The target was thioredoxin from Myxococcota.

Target sequence: MASELVKTVTDQTFDAEVLKSDVPVLLDFTATWCGPCKALSPIVDKIAKGYAGRLKVAKLDIDDSPQTPASLQIRGVPTVILFKGGREVGRSVGLAPESKLVAMFEAHLG

Starting antibody Fv, with each chain numbered sequentially: VH: QVQLQESGPGLVKPSQTLSLTCSFSGFKITYYADNFGWIRQPSGKGLEWLAHIEYEGFTDYNPSLKSRLTISKDTSKNQVSLKITSVTAADTAVYFCARAPAGDPAKIDWGQGTLVTVSS VL: DIQMTQSTSSLSASVGDRVTITCRASQDIGHRVSWYQQKPGKAVKLLIYYASRLQSGVPSRFSGSGSGTDYTLTISSLQQEDFATYFCLQTFQFSYTFGQGTKLEIK

Predicted structure:
Amino acid sequence: MASELVKTVTDQTFDAEVLKSDVPVLLDFTATWCGPCKALSPIVDKIAKGYAGRLKVAKLDIDDSPQTPASLQIRGVPTVILFKGGREVGRSVGLAPESKLVAMFEAHLG
Amino acid sequence: QVQLQESGPGLVKPSQTLSLTCSFSGFKITYYADNFGWIRQPSGKGLEWLAHIEYEGFTDYNPSLKSRLTISKDTSKNQVSLKITSVTAADTAVYFCARAPAGDPAKIDWGQGTLVTVSS
Amino acid sequence: DIQMTQSTSSLSASVGDRVTITCRASQDIGHRVSWYQQKPGKAVKLLIYYASRLQSGVPSRFSGSGSGTDYTLTISSLQQEDFATYFCLQTFQFSYTFGQGTKLEIK
């Protein structure tokens, strides 16, 4: 079961949930058919629990919501993007260990 | 522009290992987003997905055949290969290699297929 | 594994007919279904992906619909070149699985 703390974002909710968020957003671009995405999921869930209130963690399914990944030039999954203040401030392509993802976002927390 | 070409033995005896190779032209198989796989079709029957290999080297296999299948990439030869061990007459089929551009399995590029017959 | 069932193995029709081919998944696959056309001696051709999205270059007489476990391919006015075998494919999760195929024959 995916963490209840990891919100689902779609093309329709991306602006409100990600770009206009009051806290930084770690957005996991994923797909149901992606093997490495399944390996990343528990890492993203752990981050969501450990940083609740300081970091918003969300996921977007690239099949269900193809417009946002196209506009961000996503070329494959998994891809994790950090947003702060309505702008992309970091990107991790491919399966990454927790330490790499934490290093990417920790300096941006309030 | 992108072409997939299967190569195989044509005839294989029961209990032997079937080896198939897919050669690509018009792109390199090290391209980040692309996934590759193998599909077969026994005569007069439906299609069956056998295996896939992802850009980072992750593999998945059809569970009913998993113990007999190996998929691999050879980047120096720009090839993807499939091995099926301990073949029987049930493995007689047309074998297709497959490419999922940008990893999206909804949109498969298919090779022309190569017939493999398992017969004593 | 997710089973994909095409209950009709063969269907006879005439040019101009409206034809519907159905595919049922053993679980909810959230529109992750593609439809393919197979003719002897020709490359397998993608028609529809994500249940209802028409592939570039495919005639508009082809359409797809459905949700959950039930999906359909429709040919609104059958043409001579449409006599072929049609397969659904689920891509929700590996092992990706095909329906058994429906052969569309001239009546």

All structures and effects on binding described here were inferred by computation, and none was measured.

The first variant carried light R32K and was predicted to bind much more weakly than the starting design. In CDR-L1, light R32 had formed a salt bridge with target D61, whereas the lysine variant could not be placed reliably on the target. Lysine kept the positive charge, so the loss suggested a need for arginine's longer reach or its broad, hydrogen-bonding guanidinium group. The starting design remained the current lead.

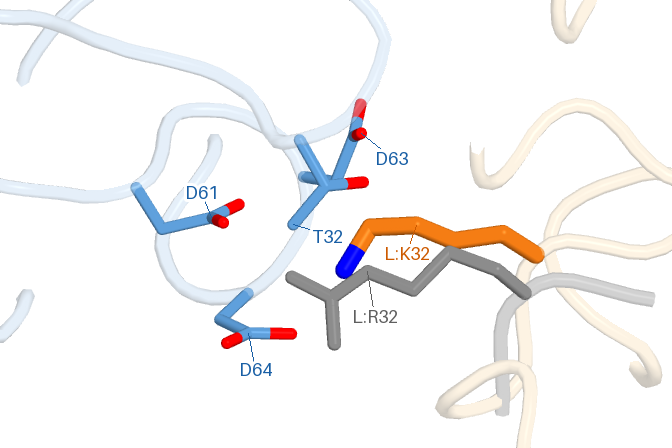
Light R32K with target T32, D61, D63 and D64, showing the old side chain in gray, the new one in orange and target residues in blue. Throughout, dashed lines are the polar contacts of just the one model drawn; the text goes by what most predictions agree on, which may be fewer bonds.

Heavy E56Y and light T91I together weakened predicted binding. Heavy E56, in CDR-H2, had rested against target G94 and hydrogen-bonded to the backbone of target L95, while light T91, in CDR-L3, had only grazed target T32 and W33. Both substitutions added bulk, but the modelled complex was too uncertain to show which caused trouble.

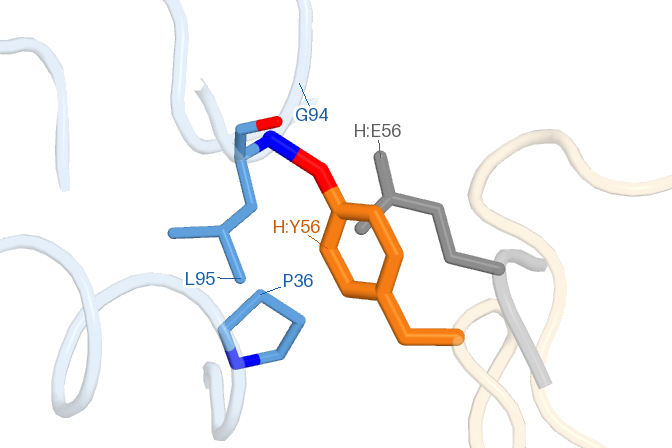
Heavy E56Y with target P36, G94 and L95.

Pairing heavy G103S with light R32K gave a variant predicted to bind much more weakly. Heavy G103, in CDR-H3, had made only glancing contact with target W33, and no dependable binding geometry emerged after the change. Light R32K had already produced a large loss by itself, so this result said little about the serine.

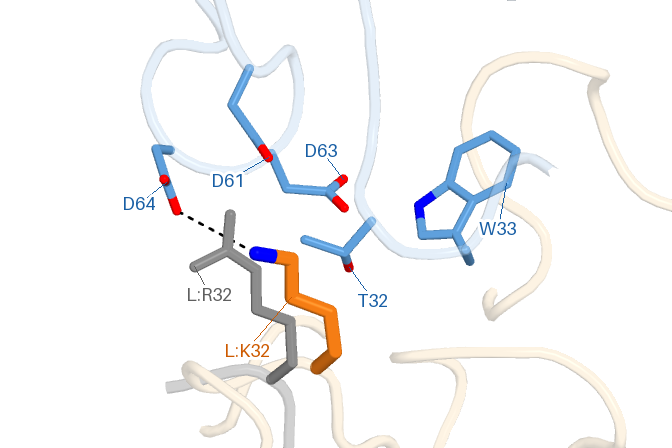
Light R32K with target T32, W33, D61, D63 and D64.

With light R53N, the Fv was predicted to bind more weakly. This CDR-L2 arginine had donated a hydrogen bond to the backbone of target D63, in an acidic loop. The new contacts were uncertain, but asparagine, though able to donate hydrogen bonds, was probably too short to stand in and offered no complementary charge.

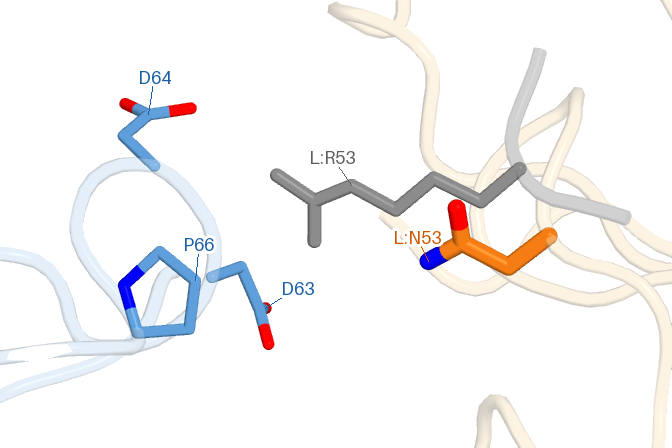
Light R53N with target D63, D64 and P66.

Light Y50M, also in CDR-L2, lowered the predicted affinity. The tyrosine had lain against target D63 and hydrogen-bonded to target D64. Methionine preserved the packing on D63 but lost the hydrogen bond, which pointed to the tyrosine hydroxyl as a useful partner for this acidic surface.

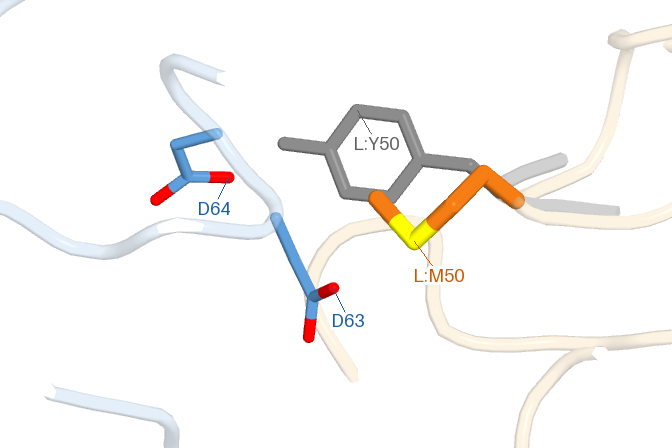
Light Y50M with target D63 and D64.

Light F92T and light Y96L, both in CDR-L3, were together predicted to weaken binding sharply. Light F92 had packed against target T32 and hydrogen-bonded to it through its own backbone, and light Y96 had leaned on target W33. The variant had no well-defined position on the target. Losing both rings plausibly left that target loop poorly covered, although their contributions could not be separated.

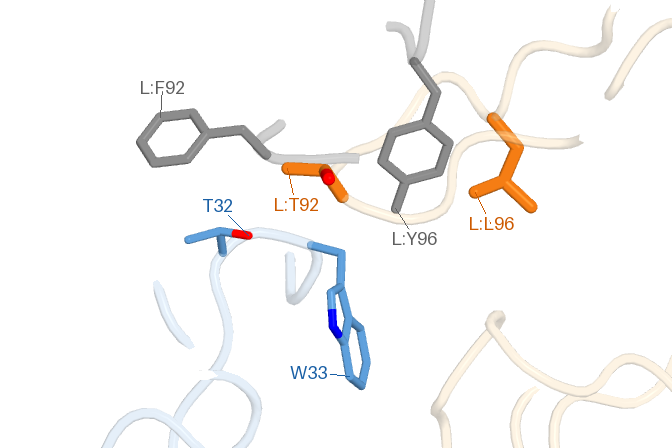
Light F92T and light Y96L with target T32 and W33.

On its own, light F92D was predicted to bind more weakly. It replaced the ring against target T32 with a small, charged group, and the resulting contacts could not be trusted. Aspartate could in principle still make the backbone hydrogen bond, so lost side-chain packing was a likely cause.

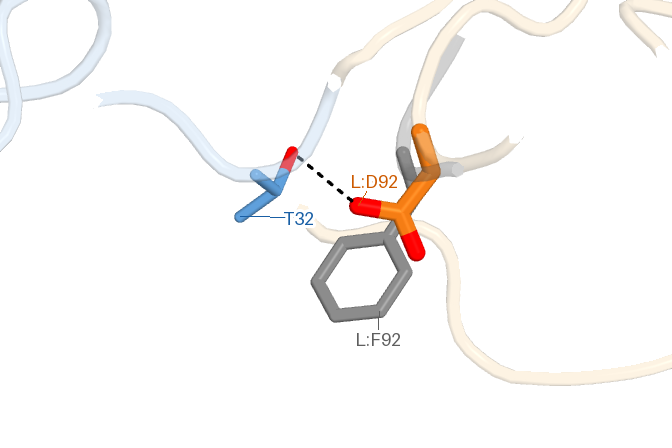
Light F92D with target T32.

Heavy Y32S left predicted binding essentially unchanged. The CDR-H1 tyrosine had packed against target R75, while serine made no persistent contact with the target. That packing therefore seemed to contribute little, despite being visible in the model. The substitution was not carried forward.

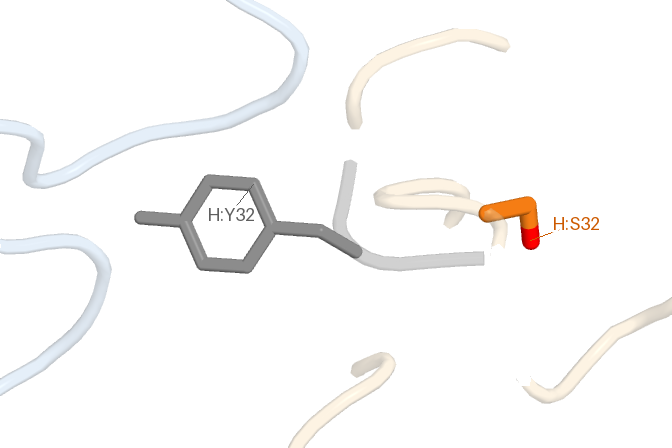
Heavy Y32S, with the old binder overlaid on the new pose and no target residue near enough to draw.

A variant combining light R53V and light F92H was predicted to bind far more weakly. Valine could not reproduce the arginine's hydrogen bond to the target D63 backbone, and histidine offered a smaller, more polar ring where phenylalanine had met target T32. With no reliable model of the complex, either or both could have been responsible.

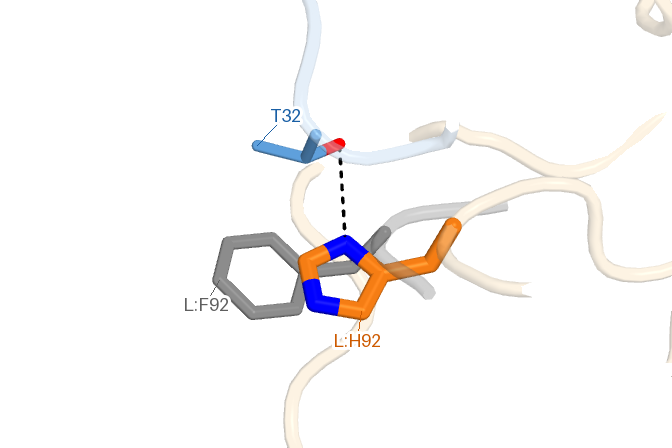
Light F92H with target T32.

Light F92V caused a large drop in predicted affinity. Where phenylalanine had covered target T32, the contacts of valine remained unresolved. Hydrophobicity alone was apparently insufficient, and together with the aspartate result this suggested a need for a large, flat side chain. The contacts did not explain why valine fared worse than aspartate.

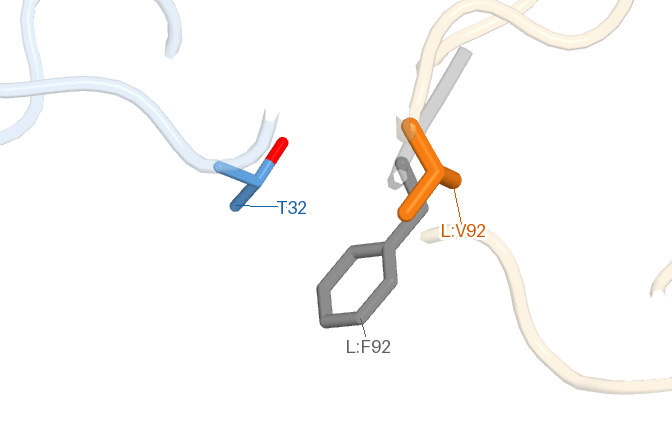
Light F92V with target T32.

Tested alone, light T91I was predicted to bind much more weakly. Threonine had only brushed target T32 and W33, and the variant gave no trustworthy complex, so direct contacts did not account for the loss. The threonine may have helped to shape CDR-L3. The earlier pairing with heavy E56Y had suffered less, for reasons that stayed unclear.

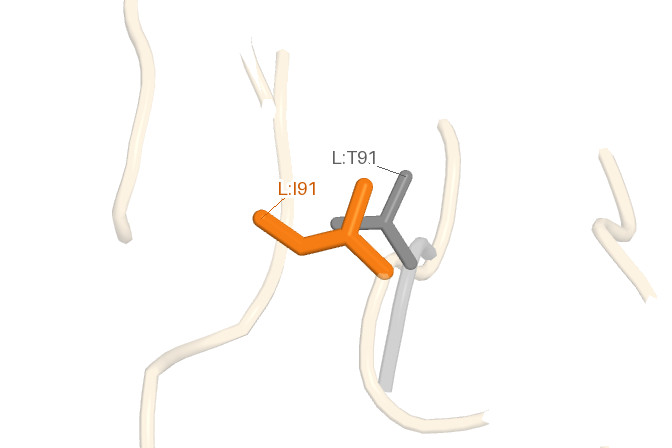
Light T91I, with no target residue near enough to draw.

Predicted binding fell steeply with light R53G. Glycine removed the whole side chain that had reached the target D63 backbone, and the Fv's placement became uncertain. The missing hydrogen bond and charge were plausible causes, perhaps compounded by a more flexible CDR-L2.

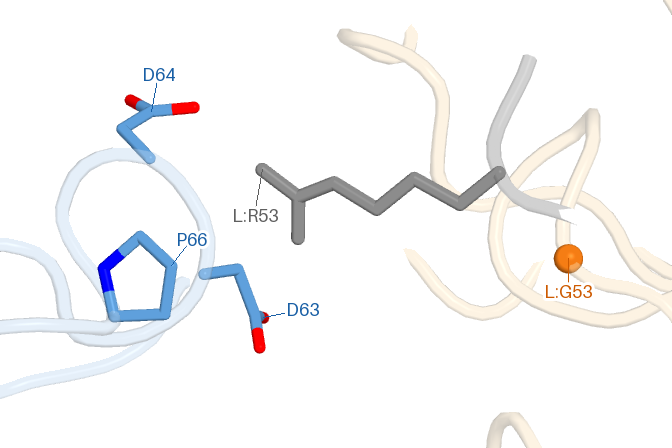
Light R53G with target D63, D64 and P66.

Light R53I was also predicted to bind much more weakly. Isoleucine supplied bulk but no side-chain donor for the target D63 backbone, and again no convincing complex emerged. Asparagine, glycine and isoleucine had each fallen short, consistent with a preference for a long, positively charged donor. The current lead was still the starting design.

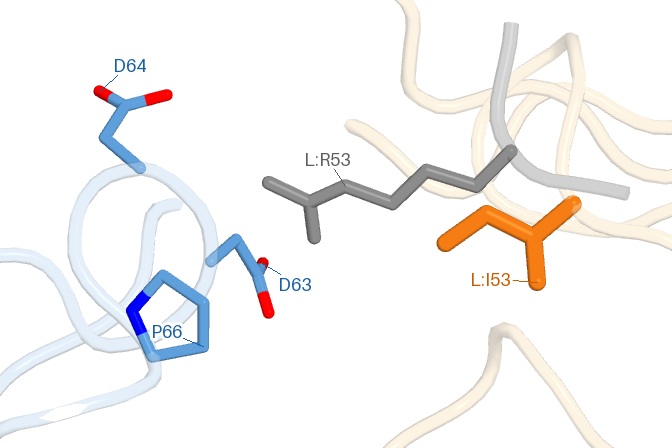
Light R53I with target D63, D64 and P66.

Heavy G103L was predicted to bind more tightly and became the current lead. Glycine had scarcely reached target W33, whereas leucine packed against target I74, giving CDR-H3 a hydrophobic contact on another target loop. A close approach between the negative charges of heavy D104 and target D63 also disappeared. Both added nonpolar burial and relief of repulsion may have contributed.

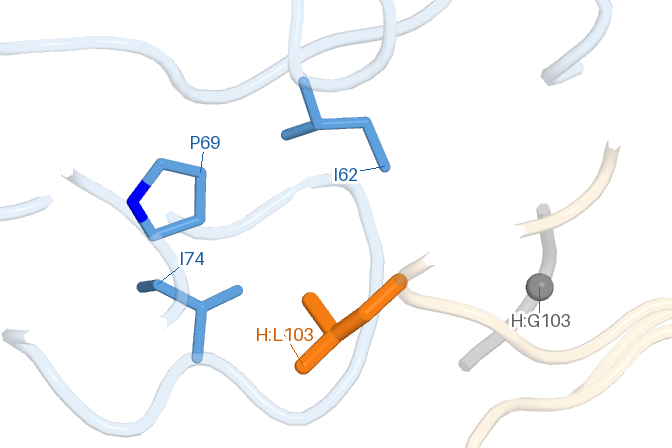
Heavy G103L with target I62, P69 and I74, with the old binder overlaid on the new pose.

Adding heavy E54Y and heavy A102P to that lead tightened predicted binding. In CDR-H2, heavy E54 had hydrogen-bonded to the backbone of target G35 and packed against target P36. Tyrosine kept these interactions and added a hydrogen bond to the target W33 backbone. In CDR-H3, heavy A102 had skimmed target W33, I62 and G76, and proline made similarly faint contact with target W33, R75 and G76, though it may have stiffened the loop. Elsewhere, light R32 gained a salt bridge with target D64, and light Y50 lost packing against that residue. Neither substitution could be credited separately, and both were carried into the current lead.

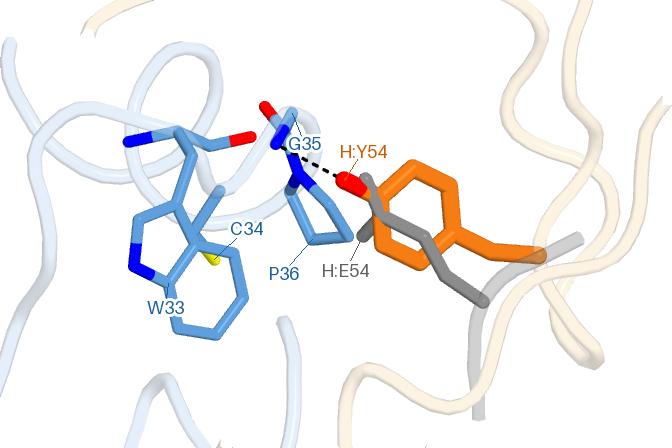
Heavy E54Y with target W33, C34, G35 and P36.

Heavy L103V was predicted to bind more weakly than the current lead. In that lead, leucine packed against target I62, R75 and G76. Valine touched the same residues and target I74 as well, so the contacts alone did not explain the loss. Its shorter, beta-branched side chain may have filled the site less snugly. Leucine was retained.

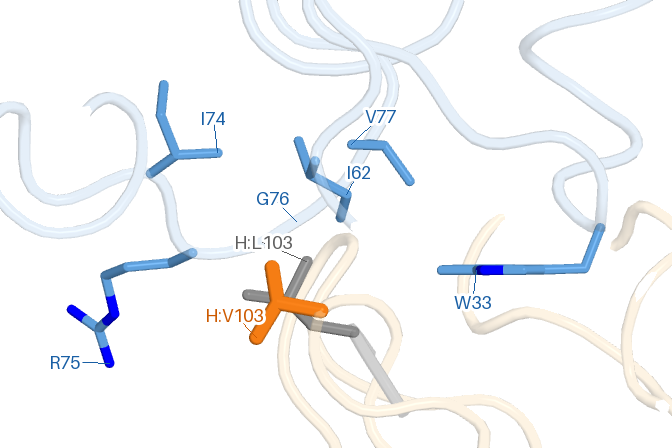
Heavy L103V with target W33, I62, I74, R75, G76 and V77.

With light R32I, predicted binding was far weaker. The arginine in the current lead formed salt bridges with target D61, D63 and D64, which isoleucine could not replace, and the variant settled into no credible arrangement. Taken with the lysine result, this suggested that the acidic loop required arginine's geometry as well as its charge. The arginine stayed.

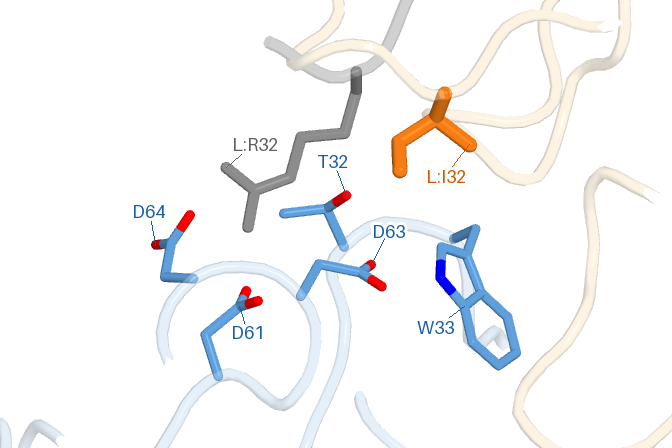
Light R32I with target T32, W33, D61, D63 and D64.

Heavy Y54I yielded a variant predicted to bind more tightly, which became the current lead. Isoleucine kept the packing against target P36 while giving up the hydrogen bonds to the backbone of target W33 and G35. A nonpolar fit against the proline may have mattered more than those bonds, whose benefit could have been offset by the cost of stripping water from polar groups.

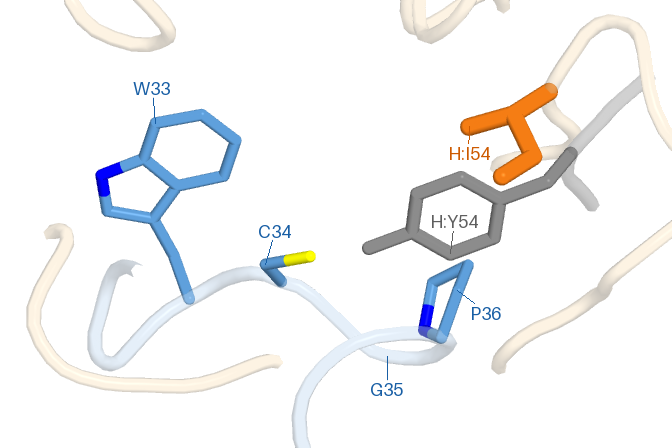
Heavy Y54I with target W33, C34, G35 and P36.

That variant was the best overall and was predicted to bind far more tightly than the starting design, with a confidently modelled interface. It differed from the start by heavy E54I, heavy A102P and heavy G103L, and its light chain was unchanged.

Final sequence: VH: QVQLQESGPGLVKPSQTLSLTCSFSGFKITYYADNFGWIRQPSGKGLEWLAHIIYEGFTDYNPSLKSRLTISKDTSKNQVSLKITSVTAADTAVYFCARAPPLDPAKIDWGQGTLVTVSS VL: DIQMTQSTSSLSASVGDRVTITCRASQDIGHRVSWYQQKPGKAVKLLIYYASRLQSGVPSRFSGSGSGTDYTLTISSLQQEDFATYFCLQTFQFSYTFGQGTKLEIK

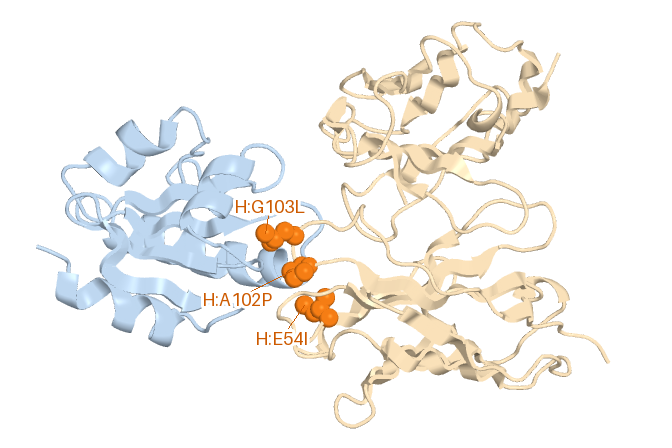
The whole final complex, with the target in pale blue, the binder in pale orange and side chains that differ from the start as orange spheres.

Against this target, the predictions favored a binder that met the acidic loop with arginines and hydrogen-bond donors. In the final model, light R32 formed salt bridges with target D61 and D64, light R53 bonded to the target D63 backbone and rested on target P66, and light Y50 lay across target D63 and D64 while hydrogen-bonding to the latter. Around target T32 and W33, they favored an aromatic ring at light 92 and the existing threonine at light 91. Light Y96 and heavy P105 covered target W33, although neither was tested alone.

On the heavy chain, the predictions favored aliphatic side chains of suitable shape: isoleucine at heavy 54, joining heavy F58 against target P36, and leucine at heavy 103 against target I62, R75, G76 and V77. Proline at heavy 102 was compatible with this arrangement, though its own value was unknown, and the ring at heavy 32 appeared dispensable. The predictions argued against replacing either light-chain interface arginine, even with lysine at light 32, and against removing the hydrogen-bond donor at light 50, giving up the ring at light 92, placing isoleucine at light 91 or shortening heavy L103 to valine.